The binder covered a surface of a DUF4279 domain-containing protein formed mainly by β-strands and bordered by loops. Small and nonpolar side chains lay along the strands, with polar and charged groups nearby.

Target sequence: MSDVYELTIAVDLRDEISDAELAELSWHLGIGPRPDRLTIVTAFPVVVLDDSDMPVIEDDPRPLLAGRGAAWRVGGVLCSALASRADLPRKGWSLMSRQEMHPDDFDEVGELLRWLAARAHATHVREDGAVGVGFLRFHEAEIPEALRVESGQVRWPA

Starting design, a 67-residue minibinder: MKDFIKLMKEALEIAKSDEFEPQKPKVELIFLMLAQNGIVKISEEKIRGMTKEEYKEILKYLLEKYE

Here is the predicted structure of the unmutated complex.
């Protein structure tokens, strides 16, 4: 049985995001095309077979938060959205995503979460200095756990 | 605000539809974003416990207020 998680992201980002970074983020969310150059998550290693049926590692960039429609294991639907706060006092963007993920995705999603946490509005910073970015729930668990970035690290379950 | 109004409209259409139950997590997440931005003053616990009709009533009020 695969380890499958519900990933929930709900973060308000500051307006210190370049047009290039916004395009890359939009691609991850499934609301824009892939940009020519990736700077947020730059490595997507996969094992494939070469012409001699030998395993090699290749780079296979993929949008990390683009899932839509019915989930496989976690119930309900997958979704993502990015809302501009340009006409609000705390300018920037509000990001939401509900995704289904496997531990094989932890490295790449972790890079994205660290990037988001570095740009999160101060309201996401907890008393202990960790940045709250959402929730993580194992598909058989009833209660999600807070998903935080502390000292540049995401705390994943073992 | 324009993008938040779009999300409110989307949530309202979901709340009016026969497909509310599978889409409830999306409505909850939209409301979490509204709460984070001070557009509503509703706790995460209450959001999770609201009925389809409560979502509709609140969304109609918000759209009347902000649109």
């Amino acid at each position: 049985m695969s380890d499958v998680y519900e990933l929930t992201i709900a973060v308000d980002l500051r307006d210190e995001i370049s047009d290039a970074e916004l395009a890359e983020l939009s691609w991850h969310l499934g609301i824009g095309p892939r940009p020519d150059r990736l700077t947020i998550v730059t490595a997507f290693p996969v094992v494939v077979l070469d012409d001699s049926d030998m395993p090699v590692i290749e780079d296979d960039p993929r949008p990390l938060l683009a899932g839509r429609g019915a989930a496989w294991r976690v119930g309900g639907v997958l979704c993502s959205a990015l809302a501009s706060r340009a006409d609000l006092p705390r300018k920037g963007w509000s990001l939401m995503s509900r995704q289904e993920m496997h531990p094989d995705d932890f490295d790449e999603v972790g890079e994205l979460l660290r990037w988001l946490a570095a740009r999160a509005h101060a309201t996401h910073v907890r008393e202990d200095g960790a940045v709250g970015v959402g929730f993580l729930r194992f598909h058989e668990a009833e209660i999600p756990e807070a998903l935080r970035v502390e000292s540049g690290q995401v705390r994943w379950p073992a | 605000m324009k993008d938040f109004i779009k999300l409110m409209k989307e949530a309202l259409e979901i709340a009016k539809s026969d497909e509310f139950e599978p889409q409830k997590p999306k409505v909850e997440l939209i409301f979490l974003m509204l709460a984070q931005n001070g557009i509503v003053k509703i706790s995460e616990e209450k959001i999770r416990g609201m009925t389809k009709e409560e979502y509709k009533e609140i969304l109609k009020y918000l759209l009347e207020k902000y649109e």

The binder's second helix lay against the strands, flanked by its first and third helices. Each variant was compared with the parent, the best design up to that point, and all mutations were in the binder. Every structure and binding effect described here came from computation rather than experiment.

## Variant 1: Pro22→Phe

Pro22, in helix 2, made a backbone-to-backbone hydrogen bond with the target's Val77. After Pro22→Phe, the predicted affinity was higher, and this variant became the parent.

Phe22 kept the bond and packed against target Ala70, Gly76 and Val77. These small loop residues probably left room for an aromatic ring to bury extra surface, outweighing the loss of binder Phe4's contact with target Ser94 and the loosening of binder Gln23 from Val77.

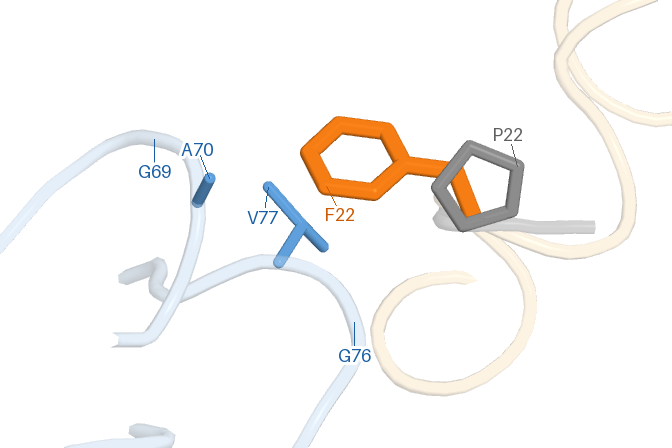
Pro22→Phe beside Ala70, Gly76 and Val77, with the old side chain gray, the new one orange and target residues blue. Here and below, any dashes link polar atoms that lie close in one sampled model; the text follows the consensus of the predictions, so the two can differ.

## Variant 2: Leu29→Tyr + Glu44→Met

Leu29, in helix 2, rested on target Met96 and Ser97, while Glu44, in helix 3, touched target Phe135. Set beside the parent, this variant was predicted to bind far worse.

No reliable binding arrangement emerged. A bulky, hydroxyl-bearing tyrosine may not have fitted where leucine lay against the strand, although the methionine could also have contributed.

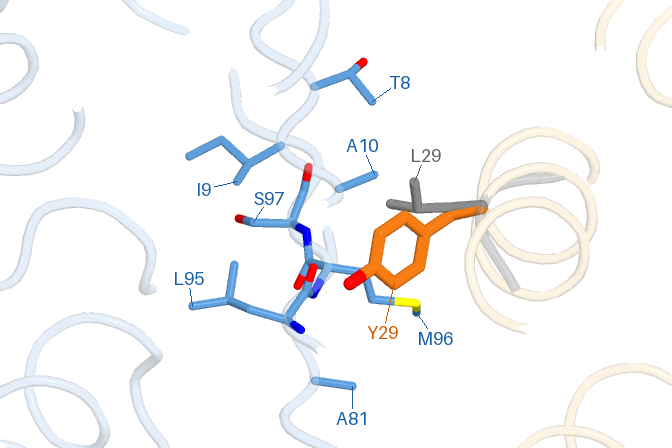
Leu29→Tyr laid onto the earlier design's pose, near target Thr8, Ala10, Met96 and Ser97.

## Variant 3: Leu7→Glu + Leu29→Pro

Leu7, in helix 1, grazed target Ala81 and Ala83, and Leu29 lay on Met96 and Ser97. With both replaced, the modelled binder gripped the target far less well.

Its position on the target became uncertain. Either mutation could have been responsible: proline lacks the amide hydrogen needed within a helix, and glutamate brought a charge toward nonpolar surface.

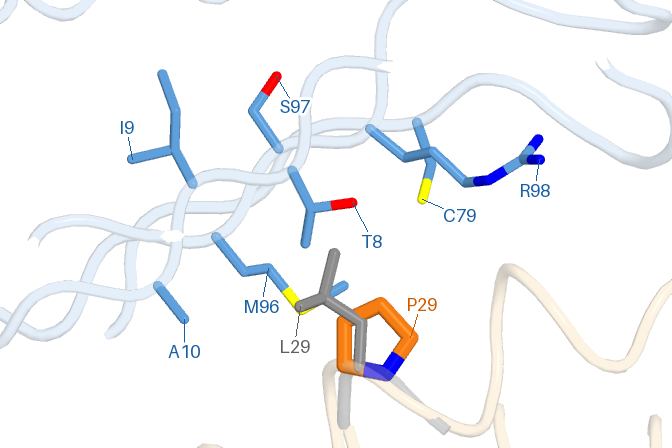
Leu29→Pro superimposed on the earlier design's pose, near target Met96, Ser97 and Arg98.

## Variant 4: Met33→Ser + Gln36→Asn

In helix 2, Met33 stretched across target Ser94, Leu95 and Met96, and Gln36 packed against target Ala10. Judged against the parent, the pair improved predicted binding, and both mutations were carried forward.

Ser33 touched only Met96, while Asn36 formed a hydrogen bond to the backbone of Ala10. In helix 1, Asp3 gained packing on target Ser84, Phe4 regained Ser94 and Leu7 reached Met96, a contact that binder Ile30 lost. Shorter side chains may have let the binder settle more snugly, but neither mutation was tested alone.

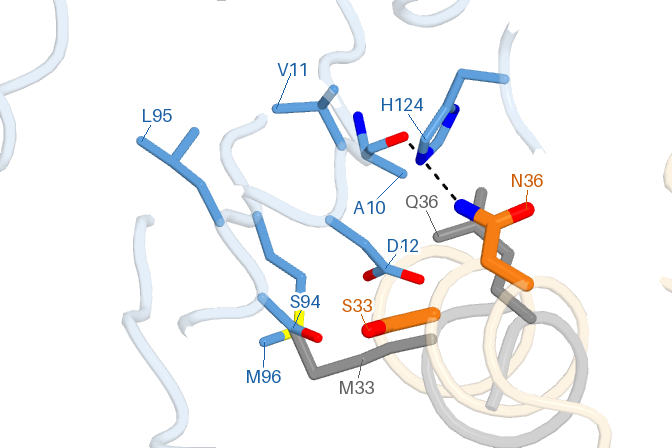
Met33→Ser + Gln36→Asn, with target Ala10, Ser94, Leu95 and Met96.

## Variant 5: Lys41→Asp + Glu44→Pro

Lys41, in a binder loop, had no lasting contact with the target, whereas Glu44 lay against Phe135. After these mutations, the computed affinity was about the same, and the parent was retained.

Asp41 stayed clear of the target, and Pro44 still touched Phe135. That contact apparently did not require a carboxylate, and proline is often tolerated near the start of a helix.

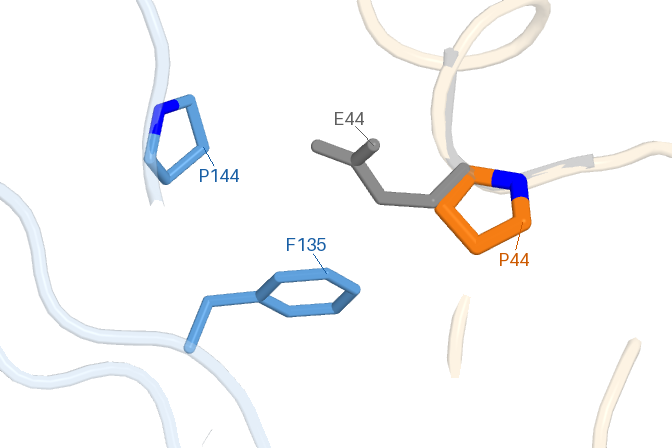
Glu44→Pro beside target Phe135 and Pro144.

## Variant 6: Lys41→Asp

Here the loop residue Lys41, which did not engage the target, was changed alone. The comparison with the parent predicted roughly equivalent binding.

Asp41 found no steady partner either, which probably explained why reversing the charge mattered so little.

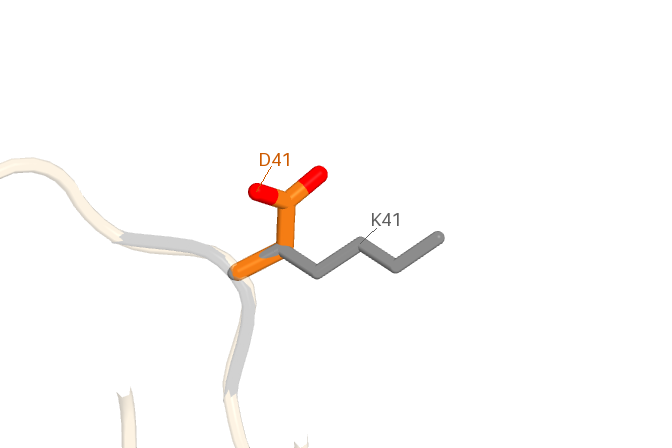
Lys41→Asp, with no target residue close enough to be drawn.

## Variant 7: Lys41→Asp + Tyr55→Leu

Like Lys41, Tyr55 in helix 4 lay outside the interface. With both mutated, the binder was expected to hold the target about as well as before.

Neither new side chain settled against the target. Binder Leu32 picked up a contact with target Ala10, without evident benefit.

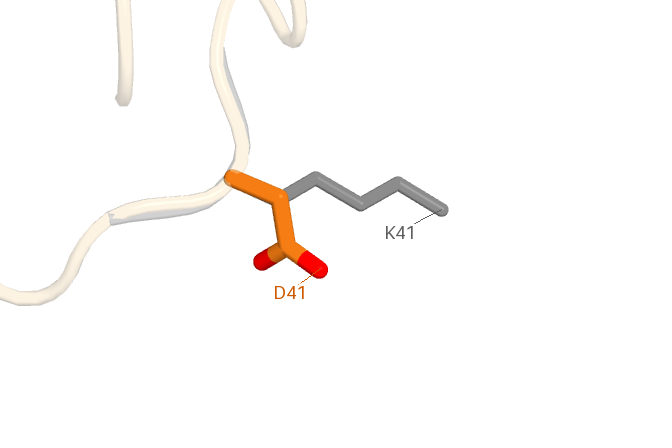
Lys41→Asp in the double variant, with no target residue near enough to show.

## Variant 8: Lys26→Gln

Lys26, in helix 2, packed against target Cys79. Relative to the parent, Lys26→Gln diminished predicted binding.

Gln26 still touched Cys79, so the contacts did not explain the decline. Lysine's longer hydrocarbon stem or its positive charge may have suited this site better.

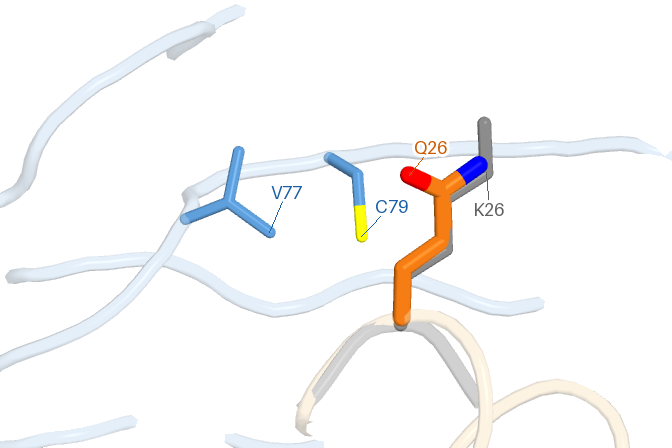
Lys26→Gln near target Val77 and Cys79.

## Variant 9: Leu32→Val + Glu44→Ile

In the parent, Leu32 of helix 2 and Glu44 of helix 3 both leaned on target Phe135. After the two substitutions, the predicted affinity was far lower.

The binder could no longer be placed with confidence. Valine has less reach than leucine and is less favorable in a helix, and isoleucine added another β-branched side chain beside the same ring. Their separate effects were unresolved.

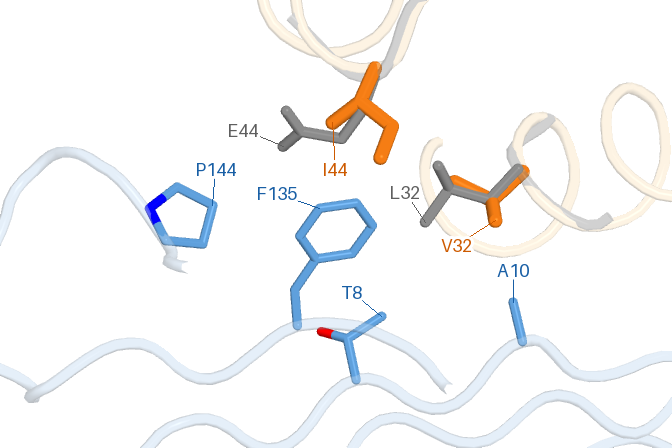
Leu32→Val + Glu44→Ile laid onto the earlier design's pose, near target Ala10, Phe135 and Pro144.

## Variant 10: Gln23→Ile + Leu32→Val

Gln23, in helix 2, only brushed target Val77, while Leu32 packed against Phe135. For this variant versus the parent, the prediction was weaker binding.

Ile23 packed against Val77, but Val32 lost Phe135 and merely skimmed Ala10. The hydrogen bond from Asn36 to Ala10 disappeared, as did a contact between binder Arg48 and target Pro144. Both variants containing Val32 fared worse, suggesting that leucine's reach mattered, although valine was never tested alone.

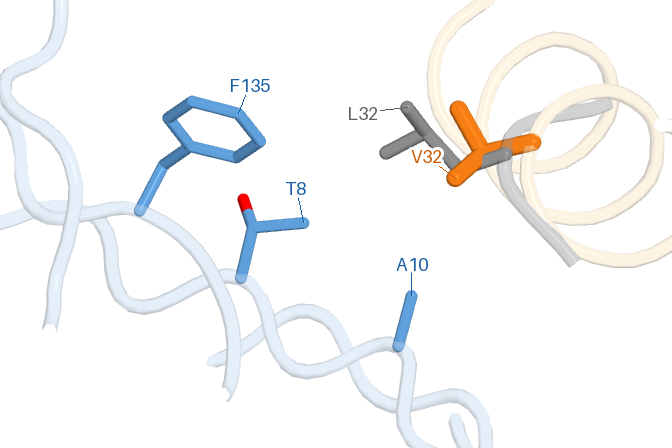
Leu32→Val with target Thr8, Ala10 and Phe135.

## Variant 11: Lys2→Arg

Lys2, at the start of helix 1, hydrogen-bonded through its backbone to target Asp87. With Lys2→Arg, the binder's modelled grip was about the same.

Arg2 preserved both the bond and the positive charge, as expected of a conservative exchange.

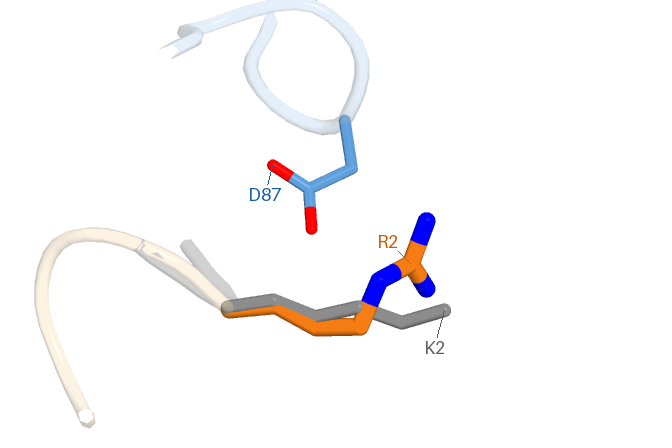
Lys2→Arg beside target Asp87.

## Variant 12: Lys60→Glu

Lys60, in helix 4, made no persistent contact with the target. Compared with the parent, Lys60→Glu conferred no appreciable change in predicted binding.

Glu60 also remained outside the interface, presumably too distant for its opposite charge to matter.

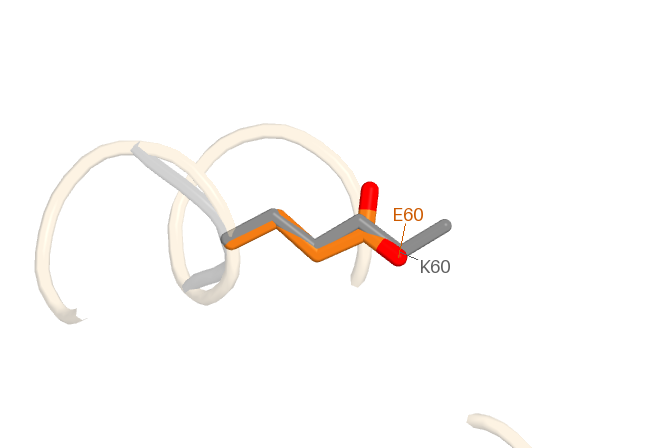
Lys60→Glu, with no target residue within drawing range.

## Variant 13: Lys2→Asn

This mutation removed the charge of Lys2, whose backbone bonded to target Asp87. After Lys2→Asn, the computed affinity was essentially unchanged.

Asn2 made the same backbone bond. Together with the arginine variant, this suggested that the main chain mattered more here than a positive side chain.

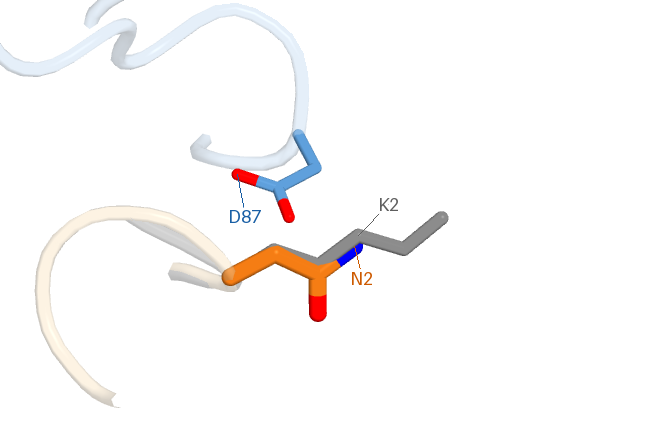
Lys2→Asn beside target Asp87.

## Variant 14: Lys2→Gly + Glu44→Ala

These mutations trimmed away most of Glu44, which touched target Phe135, and the side chain of Lys2, whose backbone met Asp87. The variant was predicted to bind worse than the parent.

Both contacts survived, but binder Asp3 no longer packed against target Ser84. Glycine may have loosened the start of helix 1, or alanine may have covered less of Phe135 than glutamate or proline did.

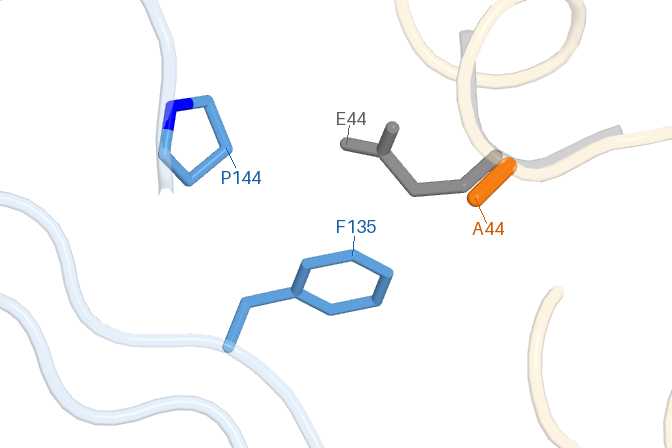
Glu44→Ala near target Phe135 and Pro144.

## Variant 15: Phe4→Asp + Arg48→Ser

Phe4, in helix 1, nestled among target Ala83, Arg85, Leu88 and Ser94. Arg48, in helix 3, lay against target Ile143 and Pro144. With both replaced, the binder was predicted to grip far more weakly.

No dependable model of the complex resulted. Small polar residues had replaced large side chains on both flanks, probably removing packing at each, and burying aspartate would have been costly.

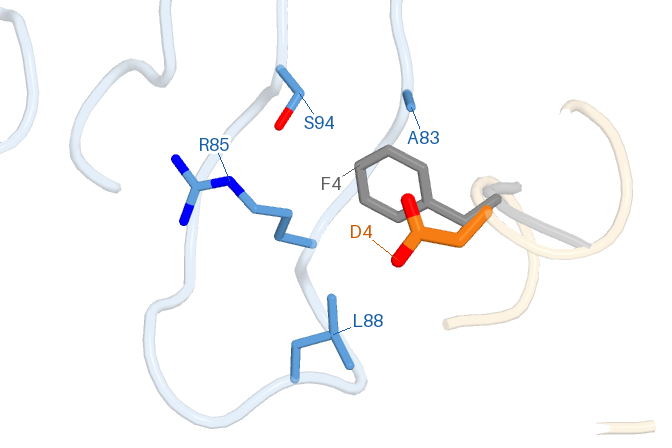
Phe4→Asp overlaid on the earlier design's pose, among target Ala83, Arg85, Leu88 and Ser94.

## Variant 16: Phe4→Ala + Asn36→Thr

Phe4 filled the site by target Ala83 and Leu88, and Asn36 bonded to the backbone of target Ala10. Judged against the parent, this pair greatly diminished predicted binding.

The binding orientation was again uncertain. Alanine could hardly fill the ring's space, and threonine may have been too short for the hydrogen bond. Both variants lacking Phe4 declined sharply, which pointed to the ring's importance without isolating it.

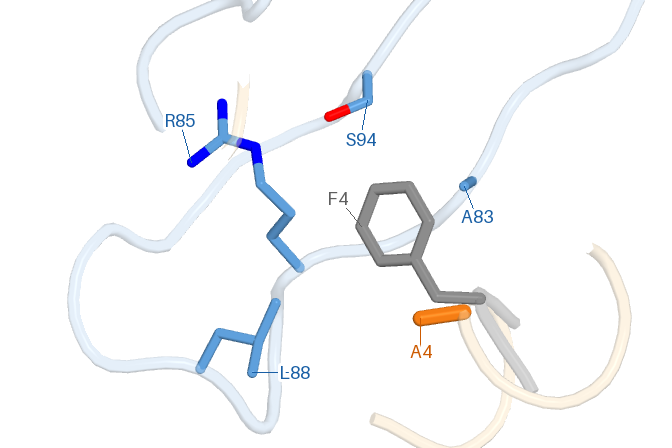
Phe4→Ala placed on the earlier design's pose, among target Ala83, Arg85, Leu88 and Ser94.

## Variant 17: Asn37→Leu

Asn37, in helix 2, formed hydrogen bonds with target Asp12 and Ser94. After Asn37→Leu, the predicted affinity was far lower.

Leu37 made only glancing contact with Asp12, Arg85, Leu88 and Ser94, and binder Asp3 lost its packing on target Ser84. Leucine was similar in size but could not replace the amide's hydrogen bonds, so it probably left polar target groups shielded from water without a partner.

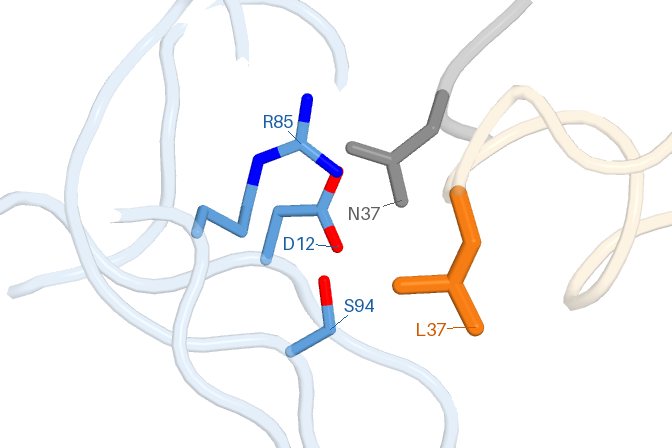
Asn37→Leu near target Asp12, Arg85 and Ser94.

## What the target wanted from a binder

The best design was variant 4, carrying Pro22→Phe + Met33→Ser + Gln36→Asn. It was predicted to bind far better than the starting design, with a confidently modelled interface.

Final sequence: MKDFIKLMKEALEIAKSDEFEFQKPKVELIFLSLANNGIVKISEEKIRGMTKEEYKEILKYLLEKYE

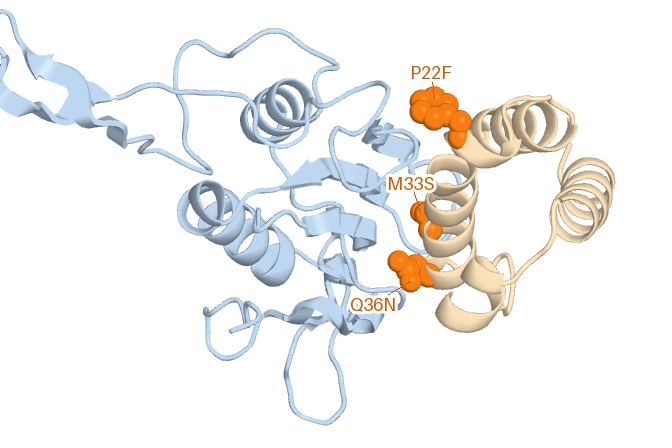
The whole final complex, with the target pale blue, the binder pale orange and side chains that differ from the start shown as orange spheres.

The predictions favored an interface carried by helix 2, with an aromatic ring at binder position 22 against the target loop around Val77 and an amide at 37 bonding to target Asp12 and Ser94. Lysine was preferred to glutamine at 26, beside Cys79. Single mutations supported each of these choices.

Evidence from paired mutations favored phenylalanine at binder position 4, by target Ala83 and Leu88, and leucines at 29 and 32, against Met96 and Phe135. It also favored a small serine at 33 combined with an asparagine at 36 that bonded to the Ala10 backbone. Arg48 covered target Ile143 and Pro144, though its own contribution remained uncertain.

Binder positions 41, 55 and 60 tolerated the changes tried, position 2 accepted arginine or asparagine, and position 44 accepted proline. The predictions argued against shrinking Phe4 or Leu32, putting tyrosine or proline at 29, and above all the one sharply unfavorable change seen in isolation: replacing the hydrogen-bonding amide at 37 with a nonpolar side chain.